Mutating a nanobody against PhnO

The target was the PhnO protein from Enterobacteriaceae: MLCDIQRADITHSDVIYALVCELKQATFDRDAFDVGLAANLRDANYHLALAWLDGKPVGLISLHLQFHLHHANWIGEIQELVVMPDARSAGVGKGLLNWAQTVAQQHGAEMTELSTNVKRIDAHRFYRREGYEPSHVRFTKPL

The starting nanobody, numbered sequentially along its chain, was: QVQLQESGGGLVQPGGSLRLSCAASGTLSDINVLGWYRQAPGKERELVASIFLSGNTNYAESVEGRFTISRDNVKNTLYLQMNSLKPEDTAMYYCRDITRRSWGQGTQVTVSS

Predicted complex (target, then binder):
């Protein structure tokens, strides 16, 4: 089944907010979210896409392109990838990853990368199937 | 613009139950994140329950296991089932379309012996 994947803009802010809430199973201050979203969308290295199926929003992906000194090259980091539960069997996640890969390739990036919570076992299986290797450990510290 | 109207509040004894309703005058879209908030006298307004696009829910620790949020998209209505009510649940309760930042007018819930 084919979904429609299109670059998002600020007019999609309600859909973007709702899908990020779905990803996190939490709400956010909407004003702070909107300020940050607008700033991200003005960044030429930030890329955000929505997936639509039968006119309904079913997924979202974000890609942040950054030059990494230890690669001497551009790397694309996927910060958000969400697919609605009732659309997961329709290949939406793979389509969104392919979109981000294409954008990163057009920029000349050497790879894409992501972090995922160690508890999200289904996400781990999906990313391994899509060719990602769990090569690093992410450390976090509250400030 | 969606207008929200709560109903179902009232006076109830500790241990009792109430069901709050929130009728929307405009269409609740399938992309709206919805929630119930409450404000006790002298306190800040706090989120007590939310429901996401998938139908998954989240609850404040103080009400988990006792309150249930639900939505009926056919009736354009959000509900809050409140069981095992305590005096600490006494507050003005508000429904909210969190996506659109819209508030209802509120309905009073009073739990007293």
């Amino acid at each position: 089944m084919l979904c429609d994947i299109q670059r998002a803009d600020i007019t999609h802010s309600d859909v973007i907010y709702a899908l990020v809430c779905e990803l996190k199973q939490a709400t956010f201050d909407r004003d702070a979210f909107d300020v940050g979203l607008a700033a991200n969308l003005r960044d030429a290295n930030y890329h955000l896409a929505l997936a639509w199926l039968d006119g309904k929003p079913v997924g979202l992906i974000s890609l942040h392109l950054q030059f990494h000194l230890h690669h001497a090259n551009w790397i694309g980091e996927i910060q958000e990838l969400v697919v609605m539960p009732d659309a997961r069997s329709a290949g939406v996640g793979k389509g969104l990853l392919n979109w981000a890969q294409t954008v990163a390739q057009q920029h000349g990036a050497e790879m894409t990368e992501l972090s995922t919570n160690v508890k999200r076992i289904d996400a781990h299986r999906f990313y391994r199937r899509e060719g990602y290797e769990p090569s690093h450990v992410r450390f976090t510290k509250p400030l | 613009q969606v207008q929200l109207q709560e109903s179902g509040g009232g006076l109830v004894q500790p241990g009792g139950s109430l069901r709050l309703s929130c009728a929307a005058s405009g269409t609740l879209s399938d992309i709206n994140v919805l929630g119930w908030y409450r404000q006790a006298p002298g306190k800040e307004r706090e989120l007590v329950a939310s429901i996401f696009l998938s139908g998954n829910t989240n609850y404040a620790e103080s009400v988990e296991g006792r309150f249930t949020i639900s939505r009926d998209n056919v009736k354009n209505t959000l509900y809050l089932q409140m069981n095992s009510l305590k005096p600490e649940d006494t507050a003005m309760y508000y429904c909210r379309d969190i996506t659109r930042r819209s508030w209802g007018q509120g309905t009073q819930v009073t739990v007293s012996s």

All structures and binding effects here were predicted, not measured, and may be mistaken.

One would have expected the L53K+R100E variant to bind far more weakly than the starting design, which was the first template. The binder's L53 had rested against target A18 and M84, its backbone hydrogen-bonded to E22, while binder R100 had only grazed the target. The variant could not be placed reliably. A charge in a hydrophobic patch may have been costly, but neither mutation was tested alone.

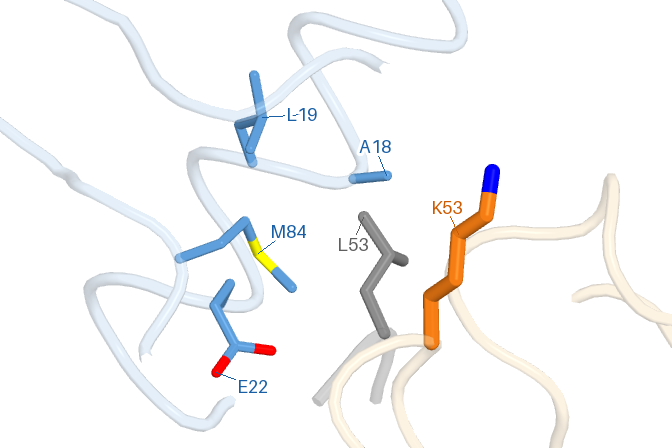
L53K, with the variant laid onto the template's pose, showing the old side chain in gray, the new in orange, and target A18, L19, E22 and M84 in blue. Throughout, dashed lines are the polar contacts of just the one model drawn; the discussion ignores those that don't recur across predictions.

I98W probably left the modelled binder holding the target more tightly, and it became the template. Tryptophan met the same target residues, Y17 and T27, as isoleucine had at this CDR3 position. The binder's V33 also reached target Y17, while its N56 lost a hydrogen bond to target Q25. The partly polar ring may have suited these hydroxyl-bearing neighbors better than pure hydrocarbon did.

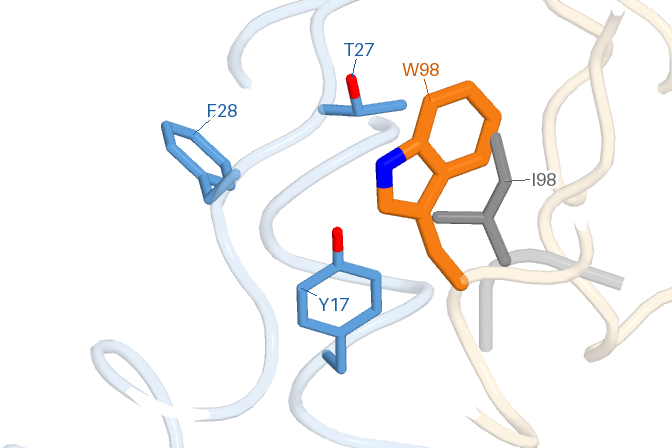
I98W beside target Y17, T27 and F28.

The predicted outcome for N58V, against the template, was a loss. In CDR2, asparagine had hydrogen-bonded to the backbone of target Q25, which valine only brushed. Binder L53 also came away from target A18 and L19. A short, greasy side chain may have been a poor match for this polar spot.

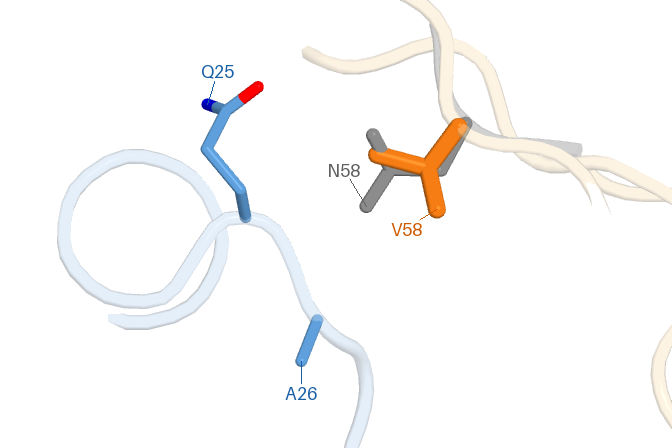
N58V beside target Q25 and A26.

Modeling suggested that, upon I31L+N56Y, the binder lost much of its affinity. Its residue 31, in CDR1, shifted from target V15 to P57, and the new tyrosine lay against target Q25. Binder N58 lost its hydrogen bond, and binder R101 its salt bridge to target D31. Either mutation could have caused these disturbances.

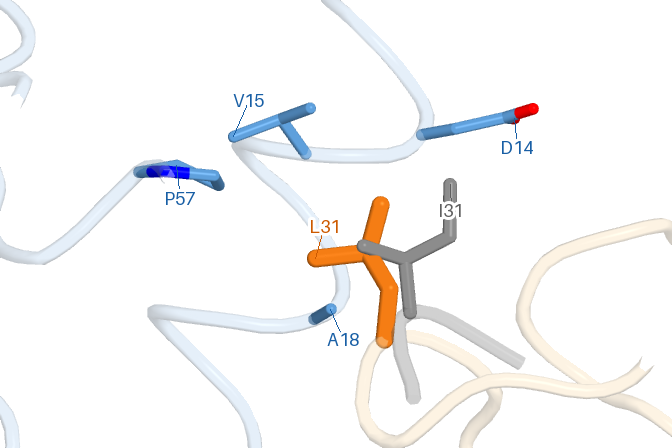
I31L with target D14, V15, A18 and P57.

I31F+S50D was flagged in the predictions as probably looser than the template. Phenylalanine also traded target V15 for P57. Aspartate hydrogen-bonded to target T27, which serine had hardly reached, but the binder's L53 left target L19, and the bond to target Q25 passed from binder N58 to N56. The new hydrogen bonds apparently did not make up for the other changes.

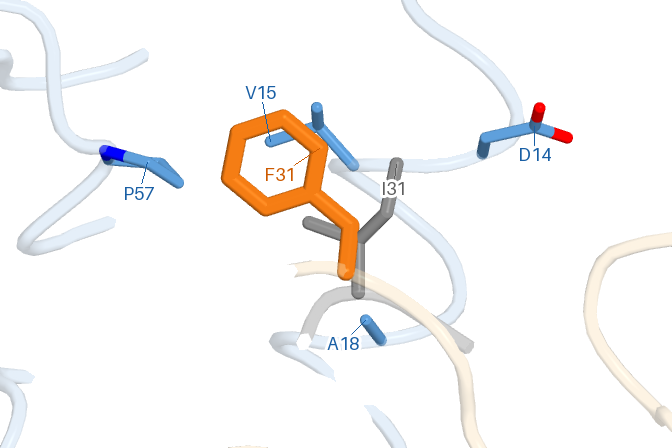
I31F with target D14, V15, A18 and P57.

One would have expected V33M to bind far more weakly than the template. The binder's valine had nestled against Y17, A18 and C21 on a target helix, and with methionine no dependable arrangement emerged. The space probably fitted a compact side chain and could not take a longer one.

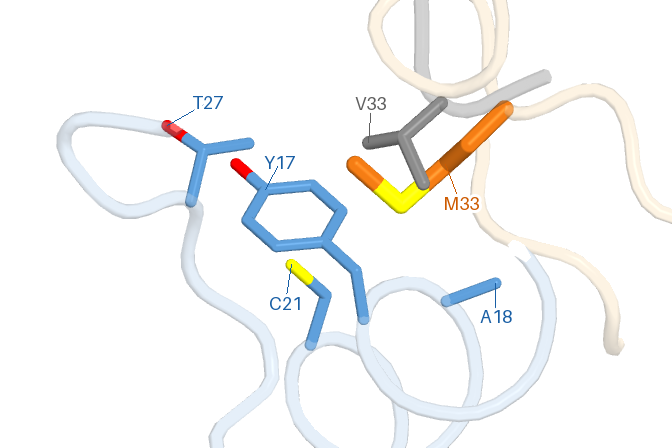
V33M with target Y17, A18, C21 and T27.

W98M+R101Y probably left the modelled binder attached much less tightly. Methionine kept tryptophan's contact with target T27 but not with Y17. Tyrosine touched target R30 and D31 and hydrogen-bonded to D34, whereas arginine had formed salt bridges with both aspartates. Losing that charge pairing was a plausible cost, though the methionine may have contributed.

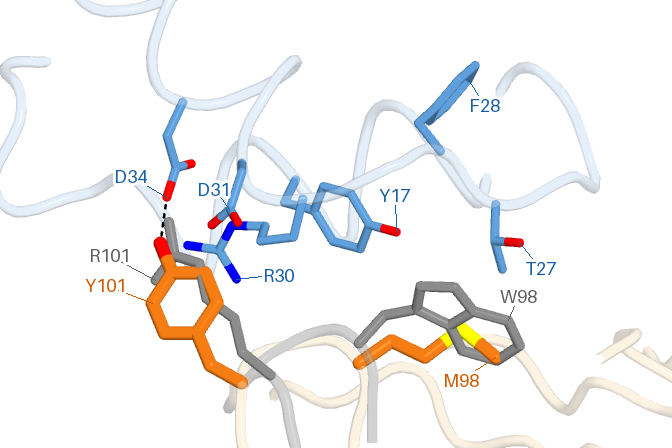
W98M+R101Y with target Y17, T27, R30, D31 and D34.

For N58D, the computed outcome relative to the template was a large loss. Aspartate gave up the hydrogen bond to the backbone of target Q25 and found no lasting partner, while binder L53 slipped off target A18 and L19. Aspartate lacks asparagine's hydrogen-bond donor, and its negative charge may have been unwelcome near a target surface bearing several acidic residues.

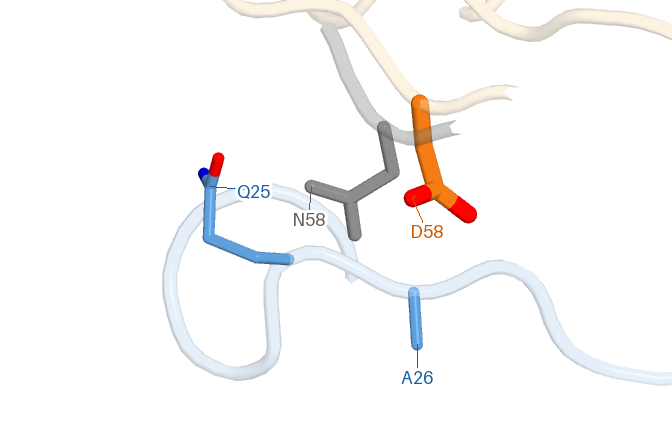
N58D beside target Q25 and A26.

Modeling suggested that S54V cost the binder a great deal of affinity. This CDR2 serine had hydrogen-bonded to target E22 through both backbone and side chain, while sitting against target P85. The variant had no trustworthy placement. Valine is bulkier and has no hydroxyl, so it probably disrupted a close polar fit.

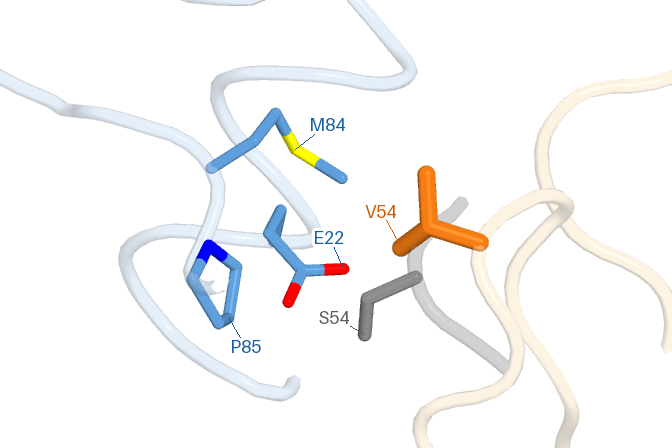
S54V, with the variant laid onto the template's pose, beside target E22, M84 and P85.

The predictions flagged I31S as probably looser than the template. Isoleucine had leaned on target V15, whereas serine made no persistent contact. Binder N32 picked up target A18, but binder L53 lost target L19. Serine was presumably too small and polar to replace the hydrophobic contact.

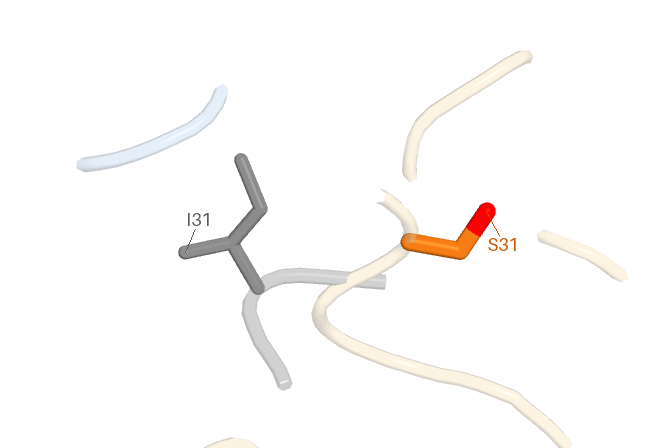
I31S, with the old binder laid onto the new pose and no target residue close enough to draw.

One would have expected N58K to bind more tightly than the template, and it was carried forward alongside I98W. Lysine only skimmed target Q25, giving up asparagine's hydrogen bond, so the contacts did not explain the gain. Longer-range attraction to the target's acidic residues would fit the order at this position: lysine ahead of neutral asparagine and valine, with aspartate last.

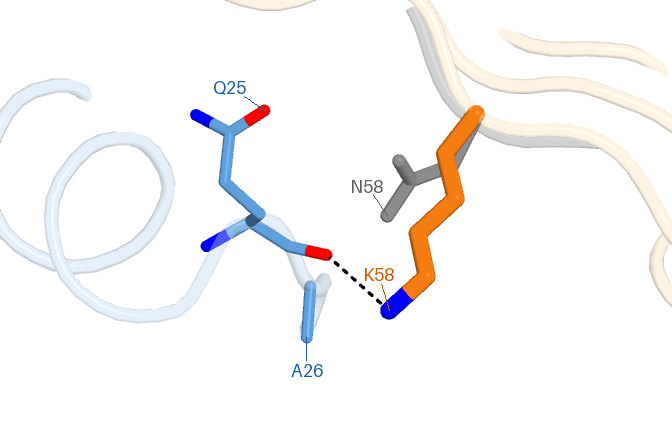
N58K beside target Q25 and A26.

F52L probably left the binder with a much weaker predicted hold. The CDR2 phenylalanine had spanned target C21, Q25 and A26. Leucine no longer reached A26, and binder S54 lost touch with target P85. The broad, flat ring seemed to cover this surface in a way that a smaller hydrophobic group could not.

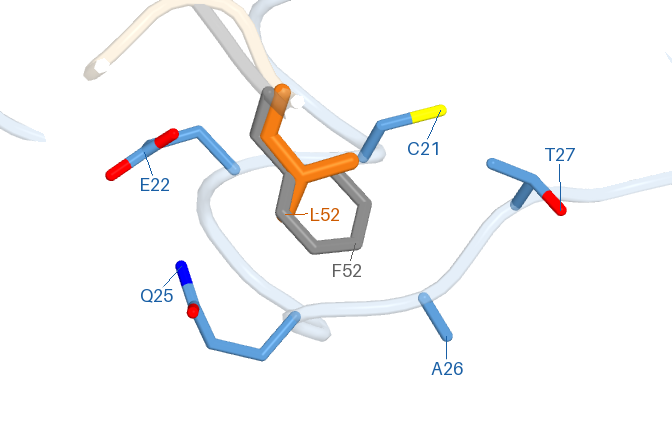
F52L with target C21, E22, Q25, A26 and T27.

The predicted result of R101G, measured against the template's, was a loss. The binder's arginine had formed salt bridges with target D31 and D34, despite lying against the like-charged target R30. Glycine kept none of these contacts. A new salt bridge between binder D30 and target K56 apparently did not compensate.

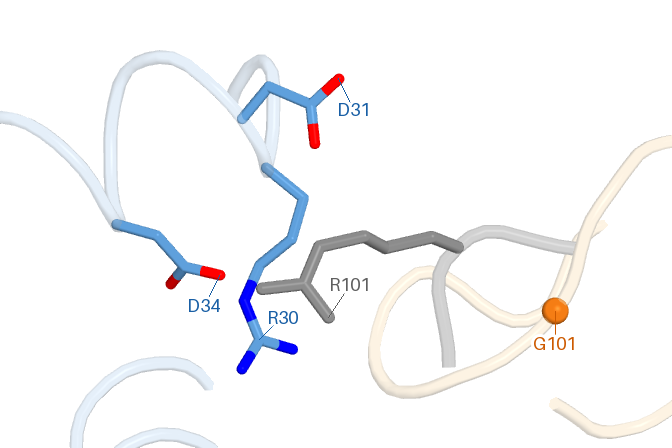
R101G with target R30, D31 and D34.

Modeling suggested that, upon S54K, affinity fell sharply. Lysine still touched target P85, but serine's hydrogen bonds to target E22 vanished, and binder V33 parted from target Y17. No salt bridge formed with the glutamate, which suggested that size and geometry mattered more here than opposite charge.

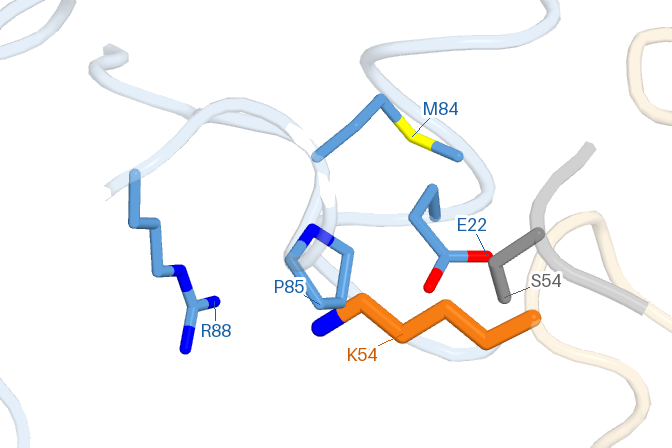
S54K with target E22, M84, P85 and R88.

R101D was flagged by the modeling as probably far looser than the template. Aspartate stayed against target R30 but replaced arginine's salt bridges with a negative charge close to target D31. Repulsion could explain why this was more damaging than simply removing the side chain with glycine.

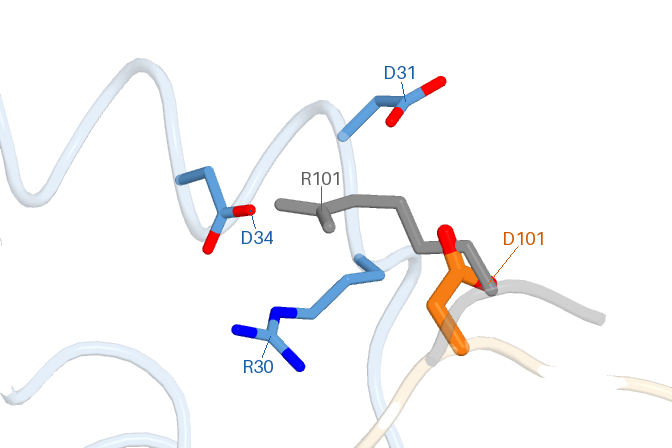
R101D with target R30, D31 and D34.

One would have expected F52P to bind far more weakly than the template. Without the ring that had covered target C21, Q25 and A26, the binder found no convincing position. Proline offers much less surface and constrains the backbone, so it may also have distorted CDR2.

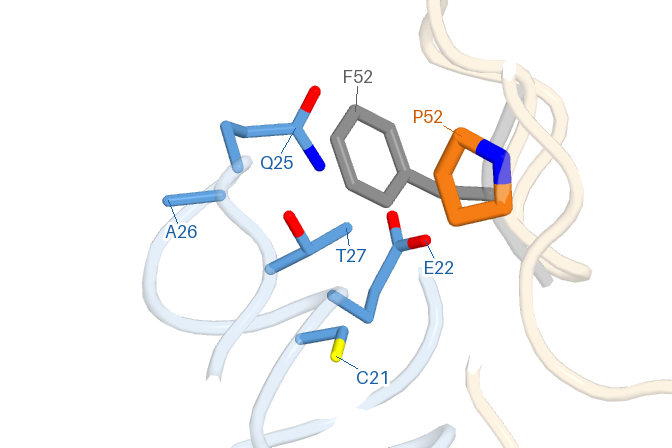
F52P, with the variant laid onto the template's pose, beside target C21, E22, Q25, A26 and T27.

N56S+W98S probably left the modelled binder gripping more tightly, and it became the template. Binder S56 hydrogen-bonded to target Q25, which asparagine had scarcely reached, and binder S98 kept tryptophan's contacts with target Y17 and T27. The binder's R101 settled against target D31, while its V33 lost target Y17. The new hydrogen bond may have helped, but neither mutation could be credited alone. A large ring at position 98 was evidently dispensable in this pairing.

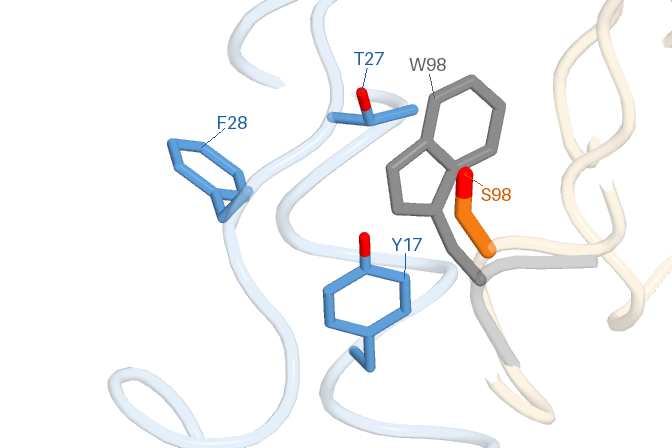
W98S beside target Y17, T27 and F28.

The computed outcome for S54Q, compared with that template, was a large loss. Glutamine lay against target M84, abandoning serine's hydrogen bonds to target E22 and its contact with P85, and binder L53 lost target A18. Polarity alone seemed insufficient when the side chain was this long.

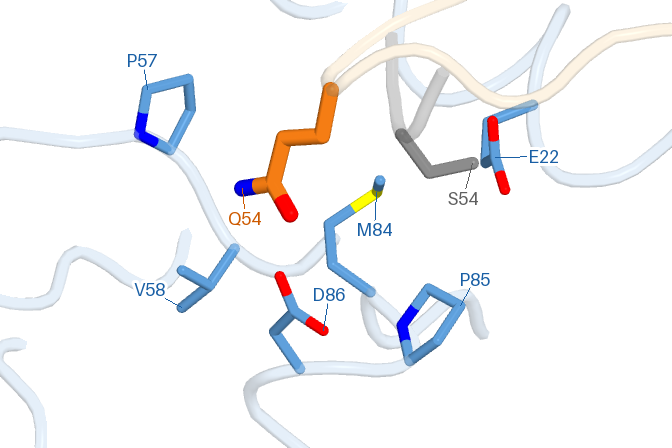
S54Q with target E22, P57, M84 and P85.

The best design overall carried N56S+N58K+I98S relative to the start. It had a confidently modelled interface and was predicted to bind far better than the starting nanobody.

Its sequence was: QVQLQESGGGLVQPGGSLRLSCAASGTLSDINVLGWYRQAPGKERELVASIFLSGSTKYAESVEGRFTISRDNVKNTLYLQMNSLKPEDTAMYYCRDSTRRSWGQGTQVTVSS

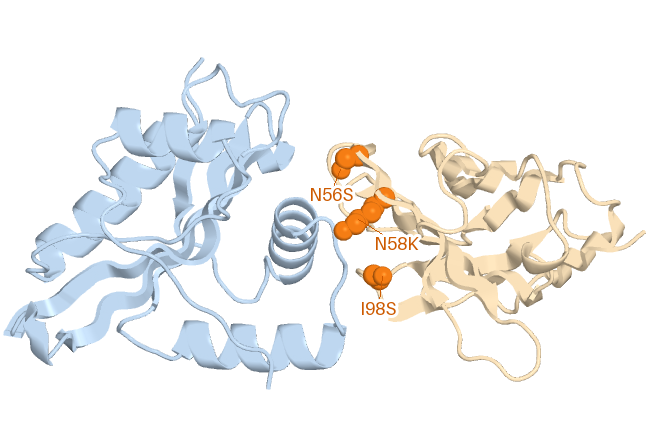
The whole final complex, with the target in pale blue, the binder in pale orange, and side chains that differ from the start as orange spheres.

Taken together, the predictions favored a binder anchored through CDR2, with an aromatic F52 across target C21, Q25 and A26, and a small, hydrogen-bonding S54 at target E22. Between them, the binder's hydrophobic L53 met target A18, L19 and M84, although it was never mutated alone. In CDR1 they favored a compact V33 and a hydrophobic I31 against the target helix, and in CDR3 a positive R101 facing target D31. They also preferred lysine at binder position 58 and, as a pair, serines at 56 and 98.

The changes to avoid in the binder, by these predictions, were a larger side chain at 54, a longer one at 33, removal of the ring at 52, a small polar residue at 31, valine at 58, glycine at 101, and a negative charge at either 58 or 101.